Student: What is the target?

Tutor: It is a DUF4286 domain-containing protein from Capnocytophaga, possibly just one domain of it. The site combines a helical surface with neighbouring strands and a loop.

Student: Here are the sequences, each numbered sequentially rather than by an antibody scheme.

Target: MYVYNLTAVVEQSVLADWQEWFAAVYEPTLAAQEGLKVRVYKVLGAEEAQFAIHHEMSSTSDLQEFVKGQLQALVNQASKRFGEKVLFFGTTLHLNKEF

Starting nanobody: QVQLQESGGGLVQPGGSLRLSCAASGRTFSFYAMGWFRQAPGKGREFVASIAGGFGETDYTDSVKGRFTISRDNAKNTMYLQMNNLKPEDTATYYCARGRNFLGGTEEEWYHHWGQGTQVTVSS

A model of the two together, with the target as the first chain:
């Protein structure tokens, strides 16, 4: 089980516009992708609105293809629209242990 | 309004080495991918190397793999290109560039901010 975590740090001044874009563009685009499960977490206790977006796939090669393709296109679109008011950071995770 | 400034170019003999630096302004340097492109006279600008934001994943064009190393120092807001075993075909103006986000790429349109360029000349 592999997860690409995309963290988005959203300046308060664009938060409403971000949420609107996310619901209108990000969600529908990825909901159509087979083999992909997406979970959106709001980070508690952060001063800025901060979201951890988990993109889960069973294959590391499928996940890499997704990140370099569809995800990068969405992140680039957001970057053009929101500029530096939304900052992104990402990392790849592999399920190591479960109790 | 990010500003990028290259330095470290020069004239070098084949087989020699140079280290290029790119100083960036601003407080968010570590969130952005950085890249090096080069342009020889009369040719288009071509991708050389990139380093992602965050964990710093790197990529290189095939002709420089094993000879060039890209790195970054986020505390100094600076990216570097170590160029070893230089060849005449490496002669070009080298540009540093900053991406629109942490993801790097090989295409010019993925980079929004550009430096002025620094000349590297490899000649016997």
């Amino acid at each position: 089980m592999y997860v690409y975590n995309l963290t988005a740090v959203v300046e308060q001044s664009v938060l409403a516009d971000w949420q609107e874009w996310f619901a209108a563009v990000y969600e529908p685009t990825l909901a159509a992708q087979e083999g992909l499960k997406v979970r959106v977490y709001k980070v508690l206790g952060a001063e800025e609105a901060q979201f951890a977006i988990h993109h889960e796939m069973s294959s590391t090669s499928d996940l890499q293809e997704f990140v370099k393709g569809q995800l990068q296109a969405l992140v680039n679109q957001a970057s053009k629209r929101f500029g530096e008011k939304v900052l992104f950071f990402g990392t790849t995770l592999h399920l190591n242990k479960e109790f | 309004q990010v500003q990028l400034q290259e330095s470290g170019g020069g004239l070098v003999q084949p087989g020699g080495s140079l280290r290029l630096s790119c100083a960036a302004s601003g407080r968010t340097f570590s969130f952005y991918a950085m890249g090096w492109f080069r342009q020889a006279p009369g040719k288009g600008r071509e991708f050389v190397a990139s380093i992602a934001g965050g964990f710093g994943e790197t990529d290189y064009t095939d002709s420089v793999k094993g000879r060039f190393t890209i790195s970054r120092d986020n505390a100094k807001n600076t990216m570097y290109l170590q160029m070893n075993n230089l060849k005449p075909e490496d002669t070009a103006t080298y540009y540093c560039a900053r991406g629109r986000n942490f993801l790097g790429g090989t295409e010019e349109e993925w980079y929004h901010h550009w430096g002025q360029g620094t000349q590297v000349t490899v000649s016997s």

Tutor: Every structure here is computed, and any change in binding is a prediction rather than a measurement. The starting nanobody, our current lead, has no reliably placed position on the target.

Student: What does Asn101Phe do in the binder's CDR3?

Tutor: Asn101 has no dependable contacts to begin with. The mutant ranks lower and also lacks a reliable placement, so contacts cannot explain the drop.

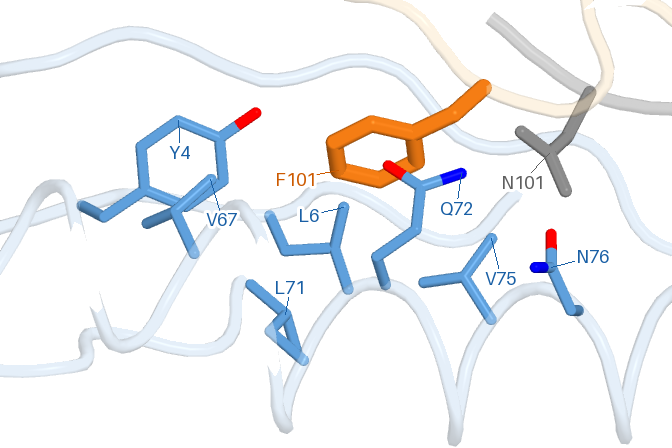
Asn101Phe near target Val67, Gln72, Val75 and Asn76, with the old side chain gray, the new one orange and target residues blue. In every panel, a dashed line is a polar contact in that particular model; a bond that most other predictions lack is treated as absent in the text.

Student: And Tyr32Val, in CDR1?

Tutor: Tyr32 has no assignable partner yet either. This mutant ranks lower too, and its position stays too uncertain to suggest why.

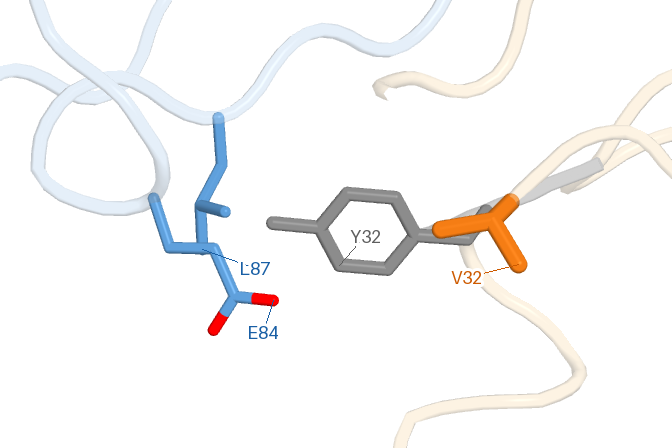
Tyr32Val with target Glu84 and Leu87.

Student: What about Arg100Ile in CDR3, where the arginine's contacts are likewise unknown?

Tutor: It ranks higher and becomes the current lead. The nanobody now settles into place, with Ile100 against the target's helical Asn76, Ser79 and Lys80. Isoleucine may suit the hydrocarbon stem of Lys80, whose positive charge could repel arginine.

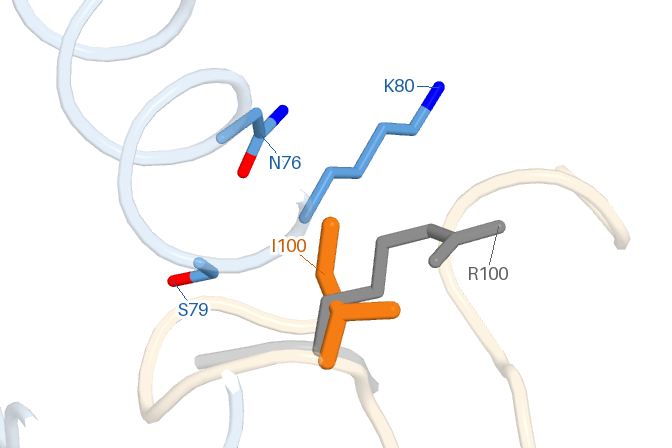
Arg100Ile with target Asn76, Ser79 and Lys80.

Student: In CDR2, Gly54 just grazes target Phe89. How does Gly54Ser fare?

Tutor: The ranking is about level, so glycine stays. Serine rests more fully on Phe89, but a small polar group probably gains little from an aromatic surface.

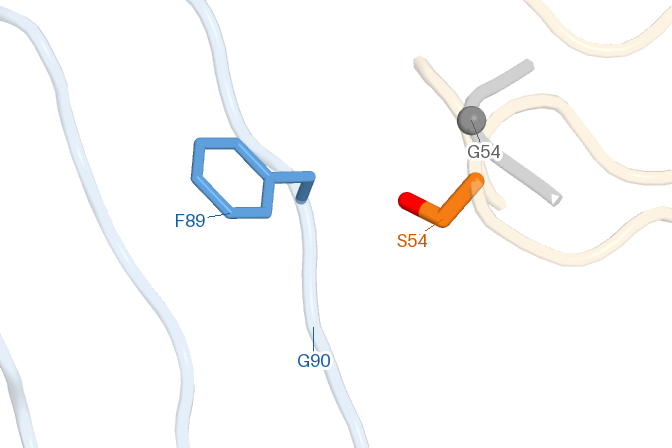
Gly54Ser with target Phe89 and Gly90.

Student: Suppose Tyr32Val is paired with Trp110Val in CDR3?

Tutor: In the current lead, Tyr32 lies against target Glu84 and Leu87, and Trp110 against Asn76. The pair ranks lower, and the placement becomes unreliable. Losing aromatic surface may be responsible, but Tyr32Val is already unfavorable alone in the starting design, so the share of Trp110Val is unclear.

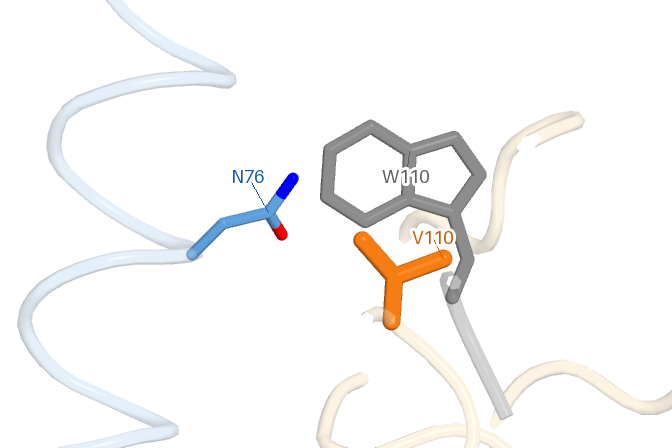
Trp110Val with target Asn76.

Student: How about Tyr32Arg with Asn101Thr?

Tutor: Besides the tyrosine's contacts, this involves Asn101, which touches target Val75 and Ser79 and hydrogen-bonds to Asn76 and Ser79. The mutant ranks far lower, with no trustworthy docking position. Threonine may be too short for those bonds, and arginine may suit Leu87 poorly; the effects cannot be separated.

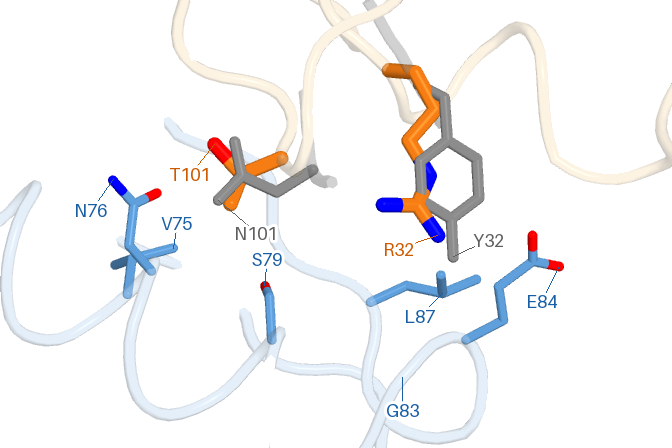
Asn101Thr and Tyr32Arg with target Val75, Asn76, Ser79, Glu84 and Leu87.

Student: Phe31 in CDR1 also leans on target Leu87. What happens with Phe31Leu?

Tutor: That ranks lower, and the nanobody's position is again uncertain. Leucine is still hydrophobic, so the ring's breadth or flatness seems to matter.

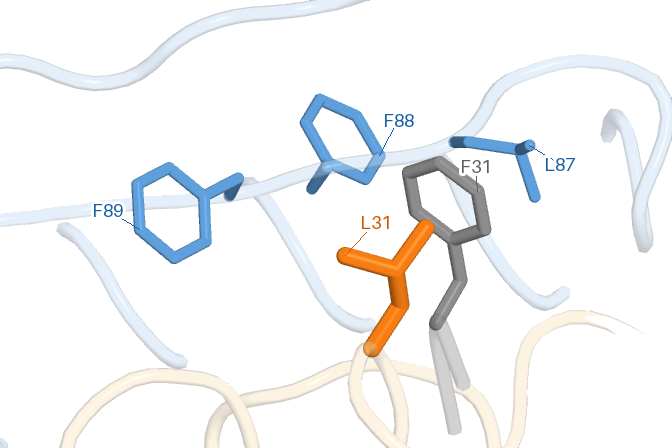
Phe31Leu with target Leu87, Phe88 and Phe89.

Student: What of Thr28Phe in CDR1 together with His112Ala in CDR3?

Tutor: Thr28 only brushes target Glu84 and Leu87, and His112 brushes Lys80. Together the edits rank higher, and both enter the current lead. Phe28 lies firmly against Glu84 and Leu87, while Ala112 makes no lasting contact. The ring's added surface is a plausible cause, though removing histidine could contribute.

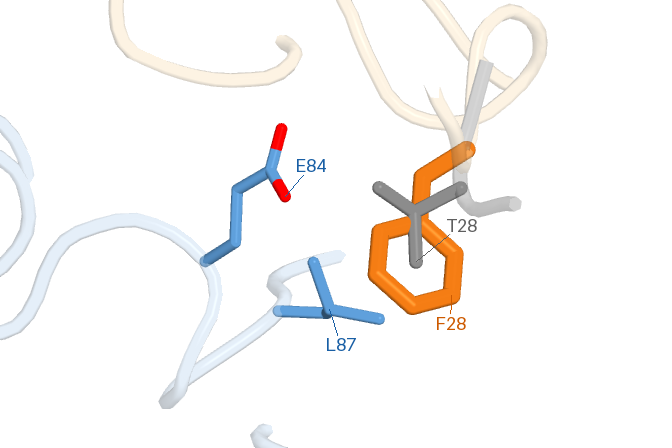
Thr28Phe with target Glu84 and Leu87.

Student: And Tyr32Glu, replacing the ring that touches target Glu84 and Leu87?

Tutor: The mutant falls far lower in rank and cannot be placed reliably. It probably pays both for losing the ring and for bringing a negative charge near Glu84.

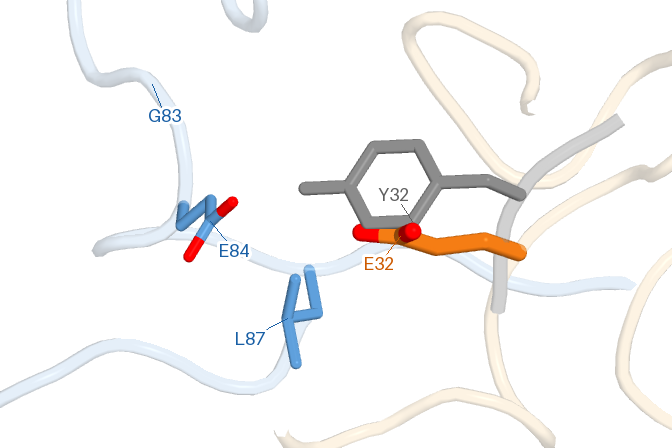
Tyr32Glu with target Gly83, Glu84 and Leu87.

Student: Trp110 rests on target Asn76. What does Trp110Tyr give?

Tutor: A higher rank, so the current lead takes Tyr110. It only skims target Gln72 and Asn76, which leaves the gain unexplained by contacts. A smaller, more polar ring may simply sit more comfortably beside these amides.

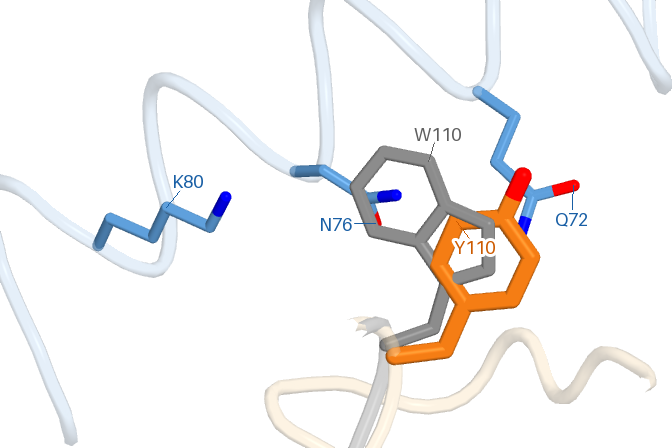
Trp110Tyr with target Gln72, Asn76 and Lys80.

Student: Phe28 covers target Glu84 and Leu87. How does Phe28Leu compare?

Tutor: It ranks lower. Leu28 reaches Leu87 but not Glu84, and the binder's Tyr32 loses its contact with Leu87. The larger ring may help hold this part of CDR1 against the target.

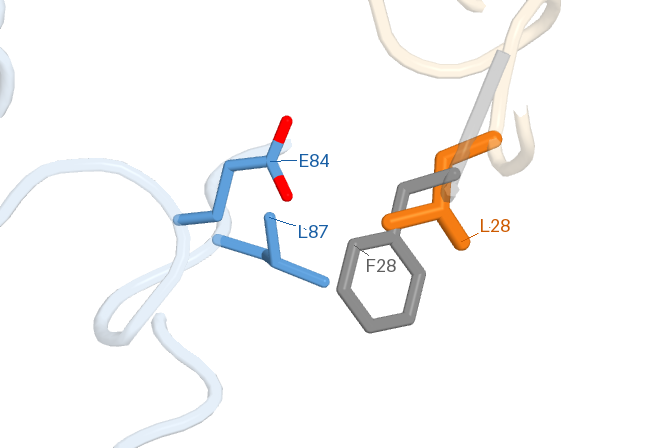
Phe28Leu with target Glu84 and Leu87.

Student: What about Leu103Phe in CDR3, where the leucine meets target Gln72 and Val75?

Tutor: This one ranks higher and is carried forward. Phe103 keeps those partners and adds Val67, while the binder's Tyr110 settles onto Asn76. The ring likely covers more of the hydrophobic patch formed by the valines.

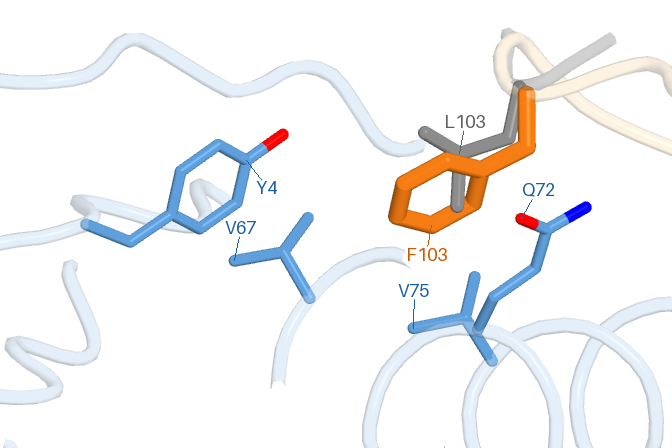
Leu103Phe with target Val67, Gln72 and Val75.

Student: And Phe28Gly, at the position touching target Glu84 and Leu87?

Tutor: The result is a lower rank. Gly28 has no persistent target contact, which fits the leucine result: this position appears to need a large side chain.

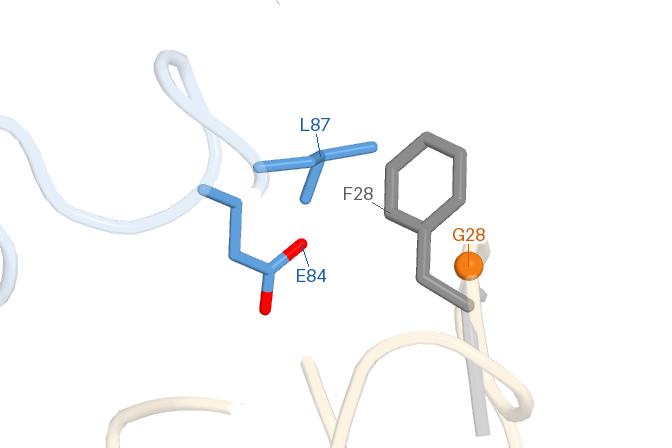
Phe28Gly with target Glu84 and Leu87.

Student: What does Phe102Val do in CDR3?

Tutor: Phe102 sits on the target's strands, against Leu6, Phe88, Phe89 and Gly90. The mutant ranks lower. Of those partners, valine keeps only Phe88; the binder's Phe103 picks up Tyr4, but Phe28 loses Glu84. Valine is probably too short to fill this hydrophobic spot.

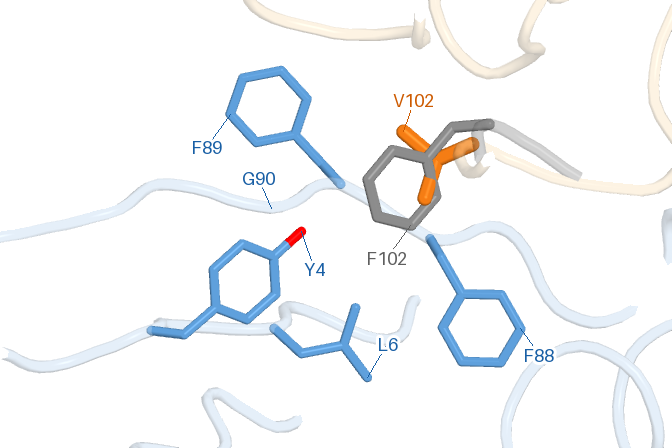
Phe102Val with target Leu6, Phe88, Phe89 and Gly90.

Student: Gly105 in CDR3 has no regular partner on the target. What comes of Gly105Gln?

Tutor: It ranks higher, giving a new current lead. Gln105 lies against target Gln72 and hydrogen-bonds to it and to Asn76. The binder's Gly104 loses a backbone hydrogen bond to Gln72, but Glu109 gains a salt bridge with target Lys80, which Tyr110 now touches too. An amide can both donate and accept hydrogen bonds, which likely suits this polar face.

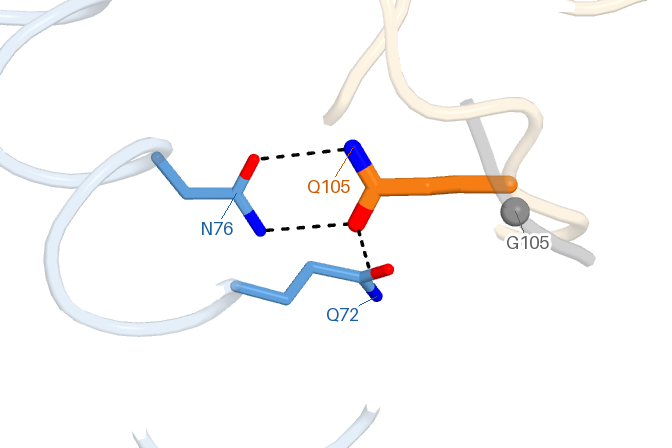
Gly105Gln with target Gln72 and Asn76.

Student: In CDR2, Phe55 rests on target Thr91. How does Phe55Ser turn out?

Tutor: The rank hardly moves, and Phe55 is retained. Serine makes no sustained contact, suggesting that touching Thr91 contributes little.

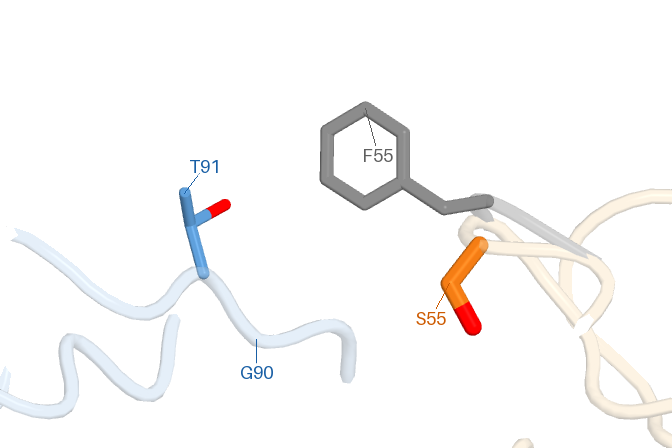
Phe55Ser with target Gly90 and Thr91.

Student: What about Phe102Trp, at the position against target Leu6, Phe88, Phe89 and Gly90?

Tutor: It ranks far lower, although tryptophan keeps all those partners and adds Tyr4. The contacts alone don't explain this. Perhaps the bulkier ring crowds the site or buries its polar nitrogen without a partner.

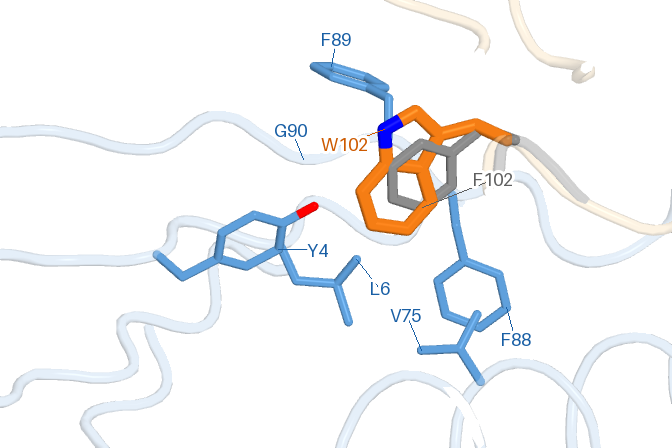
Phe102Trp with target Tyr4, Leu6, Phe88, Phe89 and Gly90.

Student: And Tyr32Trp combined with Phe103Tyr?

Tutor: Tyr32 now touches target Leu87, and Phe103 touches Val67, Gln72 and Val75. The combination ranks far lower. Trp32 reaches Glu84 as well as Leu87, but Tyr103 loses Val67. The binder's Phe31 also leaves Leu87, and Gln105 no longer nestles against Gln72. Tryptophan may crowd CDR1, or the hydroxyl may be unwelcome near the valines; neither edit can be singled out.

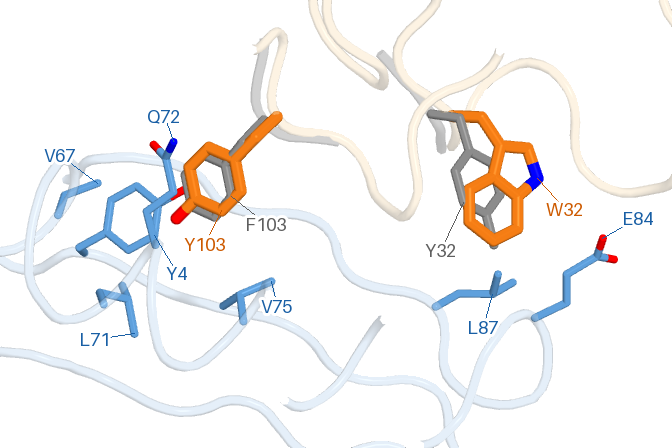
Phe103Tyr and Tyr32Trp with target Val67, Gln72, Val75, Glu84 and Leu87.

Student: How does Phe102Leu fare against the phenylalanine's strand partners, Leu6, Phe88, Phe89 and Gly90?

Tutor: It ranks about the same, and Phe102 stays. Leucine keeps only Phe89, so the extent of contact doesn't account for the result. Taken with valine and tryptophan, it suggests that a hydrophobic side chain of intermediate size fits best.

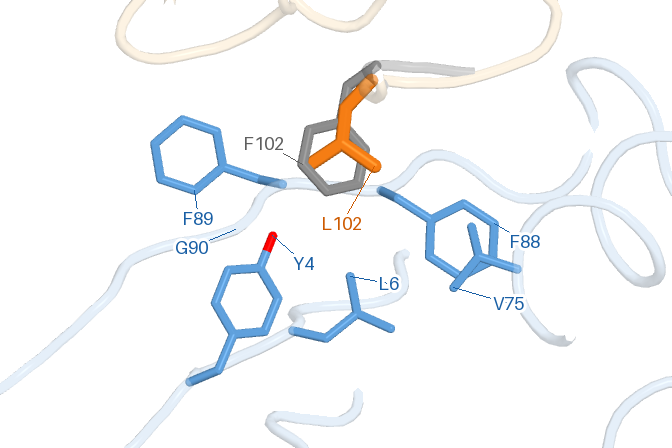
Phe102Leu with target Leu6, Phe88, Phe89 and Gly90.

Student: Which design is best overall?

Tutor: The one carrying Thr28Phe, Arg100Ile, Leu103Phe, Gly105Gln, Trp110Tyr and His112Ala. It ranks far higher than the start and has a confidently predicted interface, though whether it really binds is unknown.

Its sequence: QVQLQESGGGLVQPGGSLRLSCAASGRFFSFYAMGWFRQAPGKGREFVASIAGGFGETDYTDSVKGRFTISRDNAKNTMYLQMNNLKPEDTATYYCARGINFFGQTEEEYYAHWGQGTQVTVSS

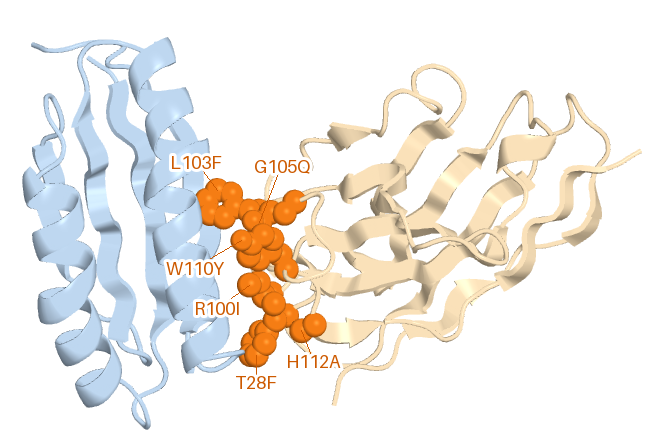
The final complex, with the target pale blue, the binder pale orange and side chains that differ from the start as orange spheres.

Student: So what does this target want from a binder?

Tutor: The predictions favor a CDR3 that spans the helical surface and the strands. It presents Ile100 to target Asn76, Ser79 and Lys80, with a backbone hydrogen bond to Ser79; phenylalanine or leucine at 102 to the strands; and Phe103 to Val67 and Val75. The amides of Asn101 and Gln105 bond with the target's Gln72, Asn76 and Ser79, and tyrosine is preferred to tryptophan at 110.

In CDR1, the predictions favor aromatic Phe28, Phe31 and Tyr32 around target Leu87. The model also pairs binder Glu57, Arg98 and Glu109 with target Lys68, Glu84 and Lys80 respectively, though no edit tests those salt bridges directly. Positions 54 and 55 appear tolerant of serine.

They argue against shrinking the CDR1 rings, putting a negative charge at 32, restoring arginine at 100, or using valine or tryptophan at 102. Fit seems to matter more than simply touching more of the target.